Mutating an antibody Fv against a DUF1508 protein

An arginine on a target loop, just past the end of a strand, stood out at this site: the starting antibody met it with a salt bridge, side-chain packing and backbone hydrogen bonds. The target was a DUF1508 domain-containing protein from Sporomusaceae, possibly a single domain of it.

Target sequence: MWELFDGDGFEEVYLTSGEWDVSTGKHRLKIRIVADRNNKHYYSISANHNERAPMQVSRRGYQSAEQALEQAVREIKLQYK

Starting Fv: VH: QVQLVQSGAEVKKPGSSVKVSCKASGGSISIEPISWVRQAPGQGLEWMGWIIPLFREKNYAQKFQGRVIITADESSNTAYMELNSLKSEDTAVYYCAKPPDDDDSDVSYTLVQQFGIWGQGTMVTVSS VL: DIVLTQTPLSLPVSLGDQASISCRSSQSLEDEFFPNFLHWYLQKPGQSPKLLIYKTSNRYSGVPDRFSGSGSGTDFTLKISRVEAEDLGVYFCSQYNYNFLITFGAGTKLELK

Backbone model:
């Protein structure tokens, strides 16, 4: 599937594997999960009205979208309540 | 240690475009923001925009919205800044910059946008 | 946008002096819900800027302890306890705000009298 993007003409290719809108009372947040060609999953956390300026991103790839999401939720519980 | 190496100086005519490259070595540019900052001769620093390649999240300073295009090629570990409709006022040194690498085993990276790593700069001269 | 106003714009010193540079933001950089960060850079002639202080008061790796940063709200200060020749150049503050993104102060030139 990823090999369809091999060759000239494709510079930026990724798969969005999840988006979550989360309210914590004081915060309205968006979690975004993306996958790379190696099926590693990464998360970002942003305020939901400006998803293009994330406050936090994962430093490592996770084996699944669920694992990336689980970590993102853990970060929110620690830092954004 | 990550290094950012930029393409060479350019002389351009008004109305044309320039595309400056910023190649990283010693680390990936996929998950961290890469910013472009310019400095006209004798002037201060002016942030132009960033890209976070893995998340395809791009932001441009309003002054450059519509004229600047920031892209990245993850396979070559290179970011690009293209500035269109050049004017003499666009004569400046253009820098790419990114947050410093962290050897810690942190599971996440808080985006603080401190520029610990800078390219060497690319002089772009716009003259008739 | 958040405007950062640096004072003074030029700071003549003798080596060994204390030096103090102010950065004032047009809006408070303290926000309970969203990150706001202030940083300091030094640019020597002919060089790229170098990070000195991040998040108000944290010295970046390799920065001597004669440099310190402080402040909150709208008022931030960079201090040099004993100016050395290698400290001469232009100092910039910068901020990152989730809504207004990134801006720089106009710079403060630290130069010999």
């Amino acid at each position: 599937m990823w090999e369809l993007f091999d060759g000239d003409g494709f510079e930026e290719v990724y798969l969005t594997s999840g988006e979550w809108d989360v309210s914590t009372g004081k915060h309205r947040l968006k979690i975004r999960i993306v996958a790379d060609r190696n099926n590693k999953h990464y998360y970002s956390i942003s305020a939901n009205h400006n998803e293009r300026a994330p406050m936090q991103v994962s430093r490592r790839g996770y084996q699944s979208a669920e694992q990336a999401l689980e970590q993102a939720v853990r970060e929110i519980k620690l830092q954004y309540k | 240690q990550v290094q950012l190496v930029q393409s060479g100086a350019e002389v351009k005519k008004p109305g044309s475009s320039v595309k400056v490259s910023c190649k990283a070595s010693g680390g990936s540019i996929s998950i961290e923001p890469i910013s472009w900052v310019r400095q006209a001769p004798g002037q201060g620093l002016e942030w132009m925009g960033w890209i976070i390649p893995l998340f395809r999240e791009k932001n441009y300073a309003q002054k450059f919205q519509g004229r600047v295009i920031i892209t990245a090629d993850e396979s070559s570990n290179t970011a690009y800044m293209e500035l269109n409709s050049l004017k003499s006022e666009d004569t400046a040194v253009y820098y790419c910059a990114k947050p410093p690498d962290d050897d810690d085993s942190d599971v996440s990276y808080t985006l603080v946008q401190q520029f610990g790593i800078w390219g060497q700069g690319t002089m772009v001269t716009v003259s008739s | 946008d958040i405007v950062l106003t640096q004072t003074p714009l030029s700071l003549p010193v003798s080596l060994g002096d204390q030096a103090s540079i102010s950065c004032r933001s047009s809006q408070s950089l303290e926000d309970e819900f969203f990150p706001n960060f202030l940083h300091w850079y030094l640019q020597k002639p002919g060089q790229s800027p170098k990070l000195l202080i991040y998040k108000t008061s944290n010295r970046y790796s390799g920065v001597p302890d004669r440099f310190s940063g402080s402040g909150s709200g709208t008022d931030f200060t960079l201090k040099i306890s004993r100016v050395e020749a290698e400290d001469l150049g232009v100092y910039f503050c910068s901020q990152y705000n989730y809504n207004f993104l990134i801006t720089f102060g106009a710079g403060t030139k630290l130069e010999l009298k």

All structures and binding changes came from computational prediction, and none was measured experimentally. Each round mutated the best design so far, called the reference, and was compared with it. Binder residues are marked VH or VL and numbered sequentially along each chain, without an antibody numbering scheme. Unmarked residues, such as that arginine, R59, belong to the target.

1. VH R56L with VL Y98N had no appreciable predicted effect, and the start remained the reference. In CDR-H2, VH L56 traded a hydrogen bond to the E12 backbone for packing on E12, still touching Y14. In CDR-L3, VL N98 kept a backbone hydrogen bond to N50 but lost the tyrosine's other contacts with A47 and N50. Neither original side chain appeared essential.

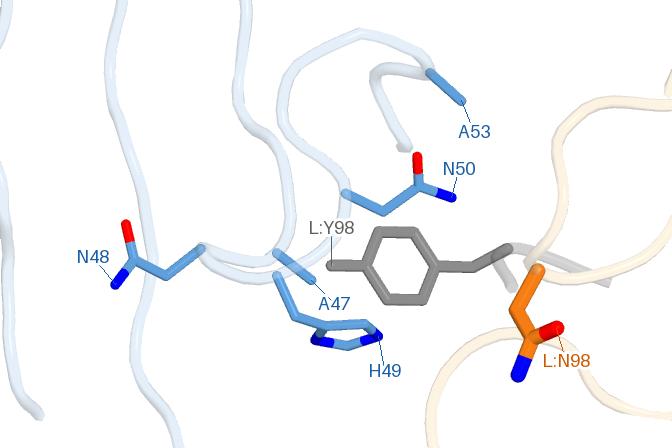
VL Y98N near A47, N50 and A53, with the old side chain gray, the new one orange and target residues blue. Throughout, dashed lines are the polar contacts of just the one model drawn; the text follows the consensus of the predictions, so the two can differ.

2. VH I52R with VH L54G gave a far poorer predicted binder and was discarded. In the reference, VH I52 rested on P54, and VH L54 on V34 and Y42. The variant could not be placed reliably. Burying a charge or stripping away a hydrophobic side chain could each have unsettled CDR-H2.

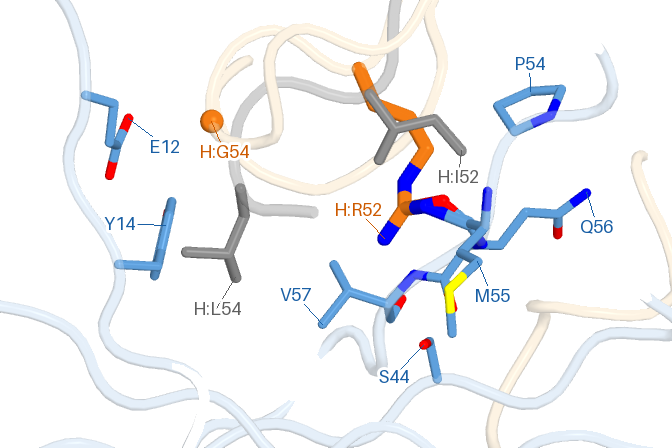
VH I52R and VH L54G, shown with Y14, S44, P54 and V57.

3. For VH L111T with VL F33V, the predicted effect was neutral, so neither was kept. In CDR-H3, VH L111 had covered P54, M55 and V57 and paired with the M55 backbone, whereas threonine only grazed M55. In CDR-L1, VL V33 held on to H27 but left K26. The contacts did not explain why these losses cost so little.

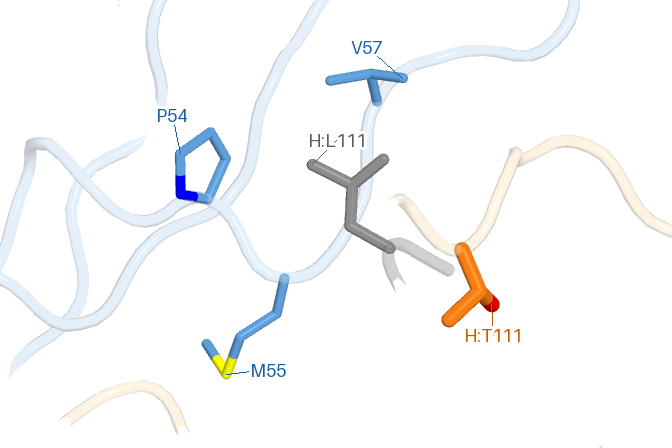
VH L111T beside P54, M55 and V57.

4. VH E57I with VH L111M was a better predicted binder and became the reference. VH I57 gave up the glutamate's salt bridge to R32, stayed against R52 and added packing on P54. VH M111 kept P54, M55 and the backbone pairing but left V57, while VL F33 moved from K26 onto L29, M55 and Y80. Nonpolar cover around P54 and M55 may have outweighed the salt bridge, though neither mutation could be credited separately.

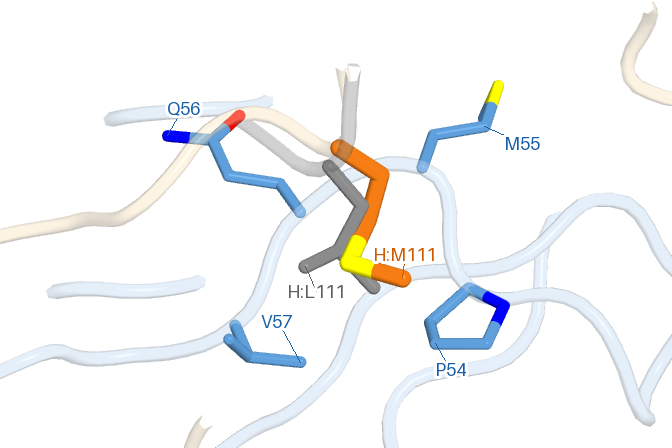
VH L111M against P54, M55, Q56 and V57.

5. VH L54I and VH D106E together left predicted binding about level, and the reference stood. Isoleucine occupied the same Y14, V34 and Y42 patch as leucine. In CDR-H3, VH E106 kept the backbone hydrogen bond to R60 but lost the aspartate's salt bridge, despite carrying the same charge.

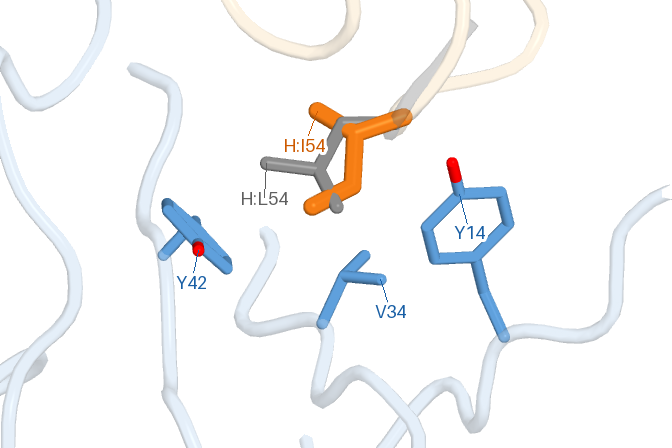
VH L54I among Y14, V34 and Y42.

6. The predicted effect of VH I57V with VH Y109P was negative, and both were dropped. The shorter VH V57 reached R52 but no longer P54. VH Y109 had paired with the V57 backbone and lain across V57 and R59; proline retained only the R59 packing. VH V107 also lost its backbone pairing with R59. Proline has no amide hydrogen to donate, which plausibly weakened CDR-H3's hold on the target strand.

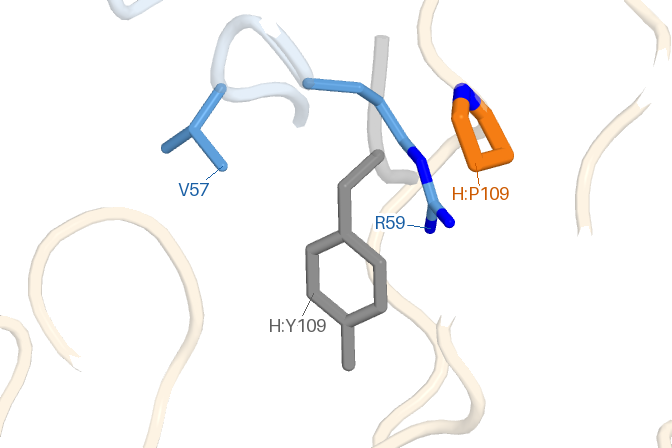
VH Y109P next to V57 and R59.

7. VH I52Y with VH D102N made little predicted difference and was not adopted. VH Y52 packed on V57 instead of P54, and VH N102 lost the backbone hydrogen bond to R59. New hydrogen bonds from VH N59 to R52 and from VH T110 to Q56 may have offset packing lost on A53, Q56 and R59.

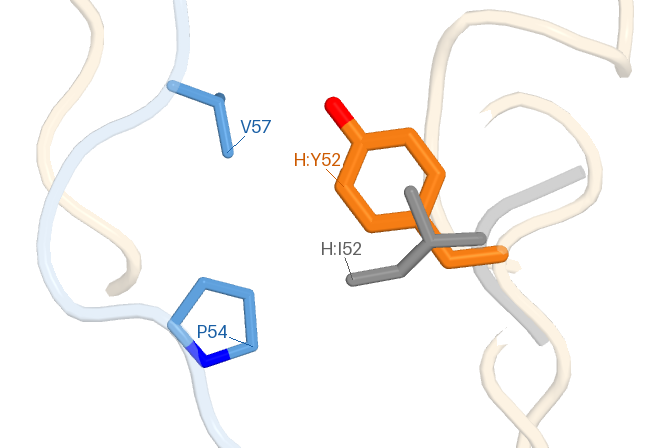
VH I52Y with P54 and V57.

8. VH Y109N with VL Y96K had a strongly negative predicted effect, leaving the reference in place. VH Y109 had lain along V57 and R59, while VL Y96 in CDR-L3 only brushed A53 and P54. No dependable pose emerged for the variant. Losing the VH tyrosine's packing was a plausible cause, as in round 6, but the added lysine could also have contributed.

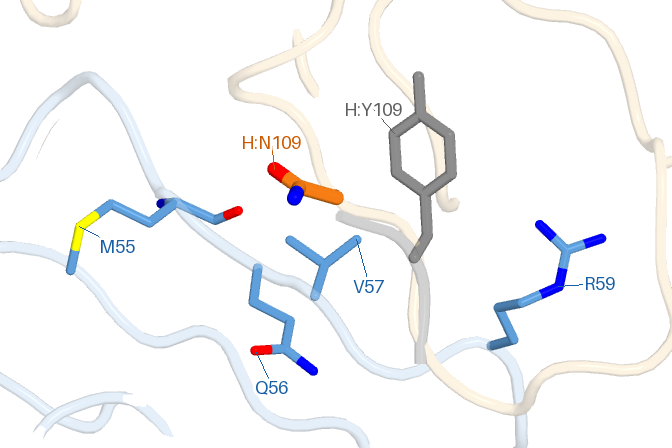
VH Y109N, with the variant laid onto the earlier design's pose beside M55, Q56, V57 and R59.

9. Combining VH L54W and VH T110L produced a much poorer predicted binder, which was set aside. Tryptophan lay against D36 and Y42, abandoning the leucine's contacts with Y14 and V34, and VH I31 came off Y42. VH L110 only skimmed the target, much as threonine had, and VL F33 lost L29 and M55. The indole was probably too bulky for its patch, although it was not tested alone.

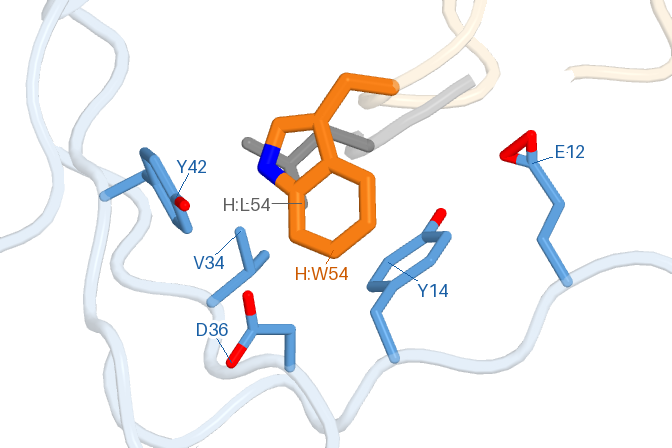
VH L54W near Y14, V34, D36 and Y42.

10. VH M111I with VL Y98H was neither a better nor a poorer predicted binder, and was not retained. VH I111 preserved the M55 backbone pairing and added V57 to its packing. Of the tyrosine's contacts with A47, N50, A53, P54 and M55, VL H98 kept only a backbone hydrogen bond to N50. As in round 1, an extensively engaged tyrosine seemed replaceable.

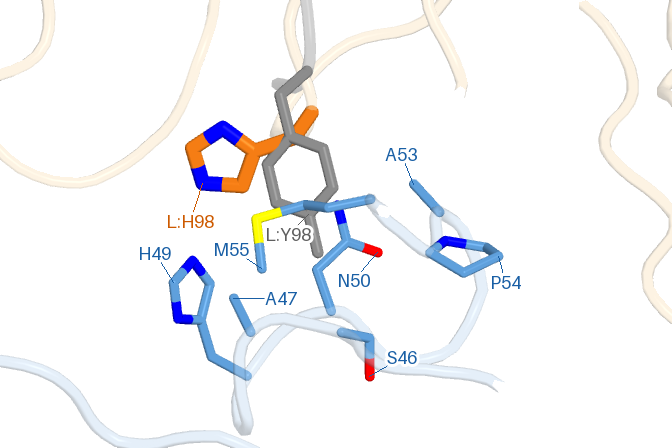
VL Y98H with A47, H49, N50, A53, P54 and M55.

11. On its own, VL N99D had a negligible predicted effect, and the reference was unchanged. Aspartate hydrogen-bonded to H49 as asparagine had, suggesting that this CDR-L3 contact accepted either an amide or a carboxylate.

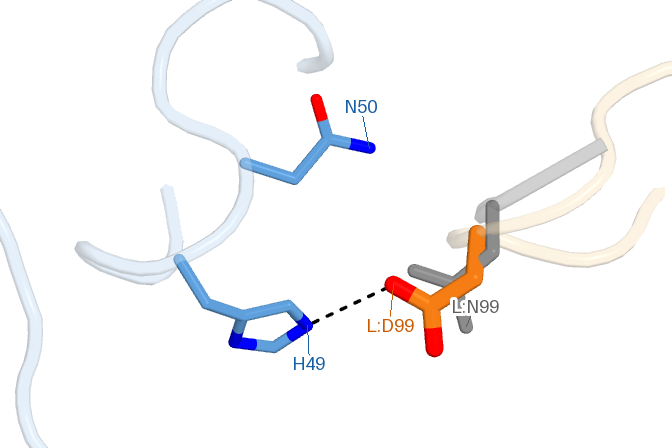
VL N99D beside H49 and N50.

12. VH T110V alone was neutral in the prediction and was not carried forward. Threonine had made only glancing contact with M55 and Q56. Replacing its hydroxyl with a methyl let valine pack on Q56, evidently too small a change to register.

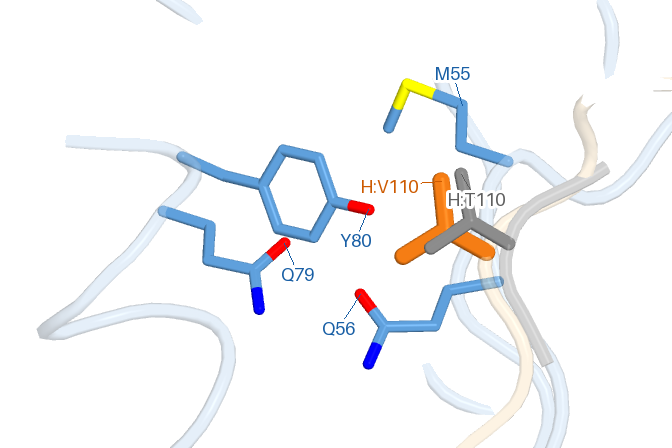
VH T110V near M55, Q56, Q79 and Y80.

13. With VH F55L and VH S105H, predicted binding held steady, as did the reference. VH L55 still covered V34, S44 and V57, but lost Y42, Y43 and the backbone hydrogen bond to R32. A smaller hydrophobe apparently sufficed on these strands. VH H105 reached R59 through the same kind of backbone hydrogen bond as serine, which needs no particular side chain.

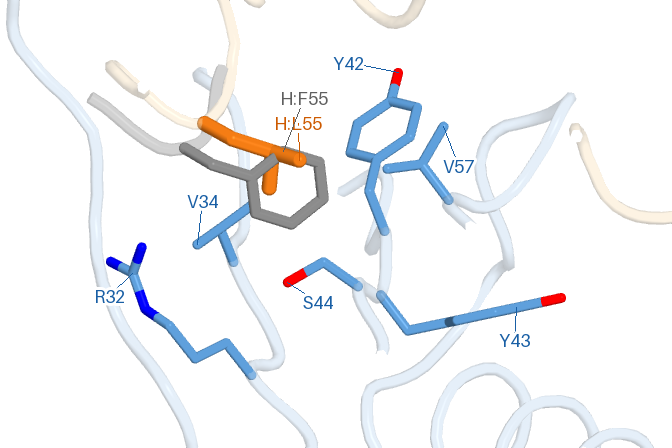
VH F55L over R32, V34, Y42, Y43, S44 and V57.

14. VH L54I with VH T110I had a positive predicted effect, and this design became the reference. VH I54 kept Y14, V34 and Y42, while VH I110 turned a glancing contact with Q56 into packing. Since VH L54I had been part of a neutral pair in round 5, VH I110 may have supplied the gain. However, valine also packed on Q56 without benefit, so the contacts left the cause unsettled.

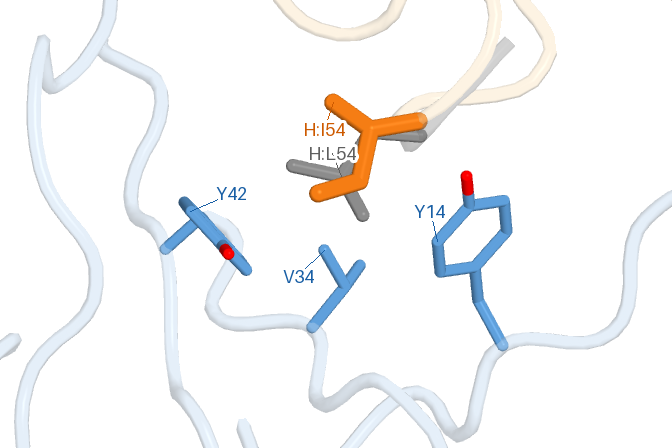
VH L54I shown against Y14, V34 and Y42.

15. The single mutation VH P53H yielded a better predicted binder and was carried forward. The CDR-H2 proline had hardly reached Y14, whereas histidine packed on E12 and hydrogen-bonded to it. Pairing a donor with this acidic loop residue likely helped, as may new backbone hydrogen bonds from VH K58 to R52 and VH D101 to R59. The gain came despite lost CDR-L1 packing and the approach of VH E74 to the like-charged D36.

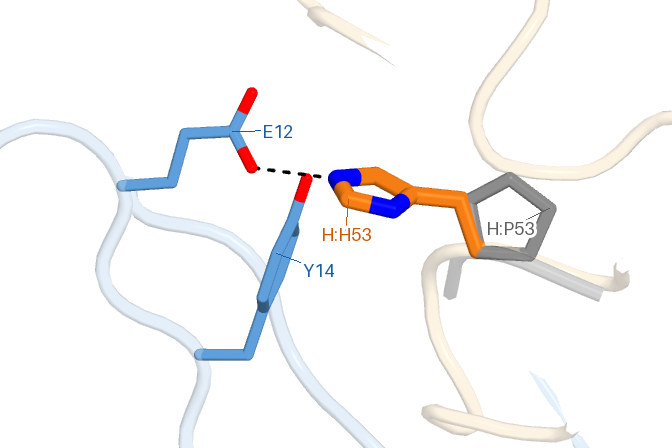
VH P53H next to E12 and Y14.

16. The predicted effect of VH S30D with VH I54Y was sharply negative, and the pair was rejected. In CDR-H1, VH D30 lost the serine's hydrogen bond to Y14 and found no stable partner. VH Y54 touched Y14 and Y42 but missed V34, as tryptophan had. VH V107 and VH S108 also lost hydrogen bonds to Y43. An oversized ring, or an added acid near an acidic part of the target, could have been responsible.

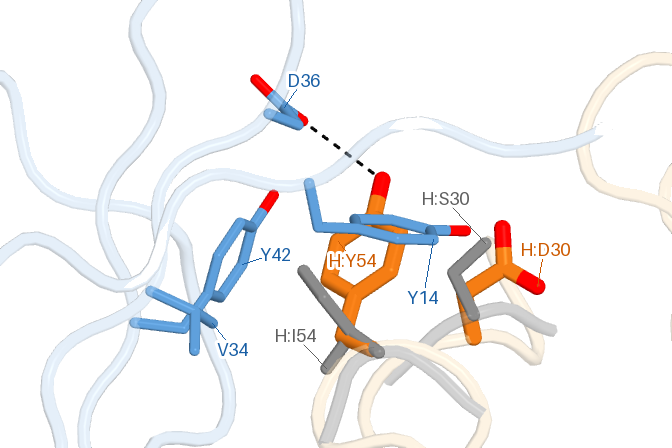
VH I54Y and VH S30D with Y14, V34, D36 and Y42.

17. VH S30N by itself had essentially no predicted effect, so serine stayed. Asparagine preserved the hydrogen bond to Y14, and VH W50 gained packing on P54. Because asparagine and aspartate are similar in size, bulk at this position was an unlikely explanation for round 16.

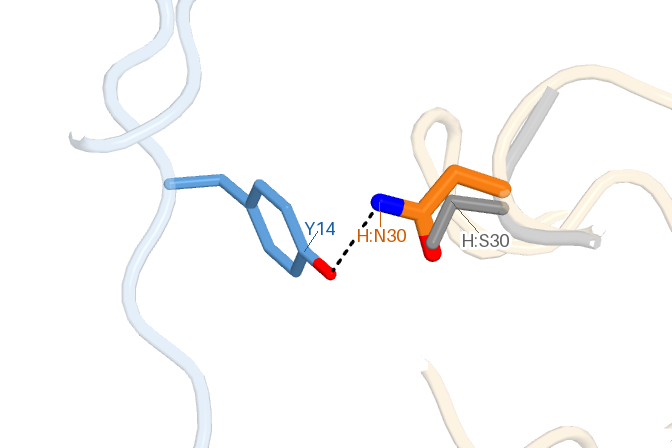
VH S30N beside Y14.

18. VH V107E with VH Y109W was a poorer predicted binder and did not replace the reference. The pose shifted. VH E107 kept a backbone hydrogen bond to R59 but lost the one to Y43, along with the valine's packing on helix residues Q71 and E75. VH W109 left V57 and its backbone pairing for Q56 and E75. New salt bridges from VH D102 to R59 and R60 apparently could not make up for the disturbed strand pairing.

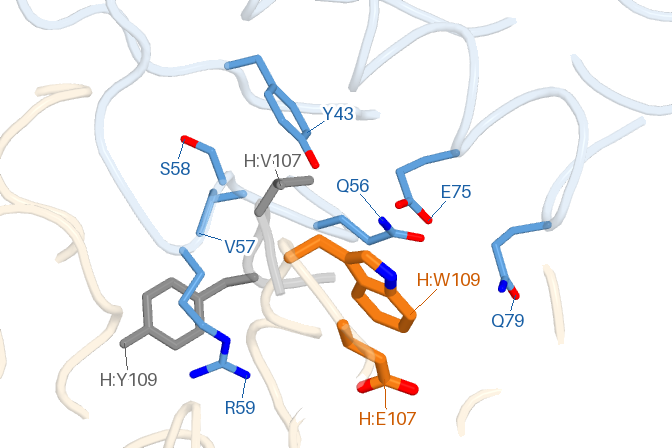
VH Y109W and VH V107E, with the old binder laid onto the new pose near Y43, Q56, V57, R59 and E75.

The round 15 design was the best overall, a far better predicted binder than the start, with a confidently modelled interface. It carried VH P53H, VH L54I, VH E57I, VH T110I and VH L111M, with VL unchanged.

Final Fv: VH: QVQLVQSGAEVKKPGSSVKVSCKASGGSISIEPISWVRQAPGQGLEWMGWIIHIFRIKNYAQKFQGRVIITADESSNTAYMELNSLKSEDTAVYYCAKPPDDDDSDVSYIMVQQFGIWGQGTMVTVSS VL: DIVLTQTPLSLPVSLGDQASISCRSSQSLEDEFFPNFLHWYLQKPGQSPKLLIYKTSNRYSGVPDRFSGSGSGTDFTLKISRVEAEDLGVYFCSQYNYNFLITFGAGTKLELK

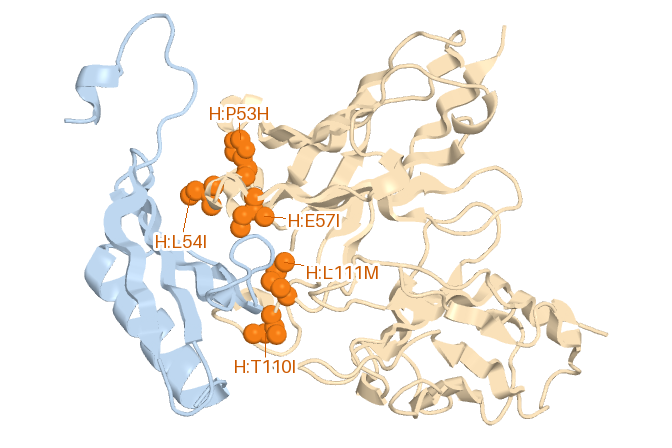
The whole final complex, with the target pale blue, the binder pale orange and side chains differing from the start as orange spheres.

The predictions favored a binder anchored by two VH loops. In CDR-H3, VH V107, VH Y109 and VH M111 paired with the backbone of R59, V57 and M55, with VH I110 packed on Q56. Tyrosine was preferred at VH 109: proline, asparagine and tryptophan all appeared in poorer predicted binders, though always with a second mutation. VH 111 was more forgiving.

In CDR-H2, the predictions favored leucine or isoleucine at VH 54 to cover Y14, V34 and Y42, and phenylalanine or leucine at VH 55. They also favored isoleucine at VH 57 against R52 and P54, and histidine at VH 53 facing E12, the only gain traced to one mutation. A neutral hydrogen-bonding residue suited VH 30, while the tested VL positions 33, 98 and 99 tolerated change.

On the evidence of paired mutations, the predictions argued against glycine or large aromatics at VH 54, arginine at VH 52, lysine at VL 96, and acids at VH 30 or VH 107. Overall, they favored well-sized nonpolar side chains and intact backbone pairing over additional salt bridges.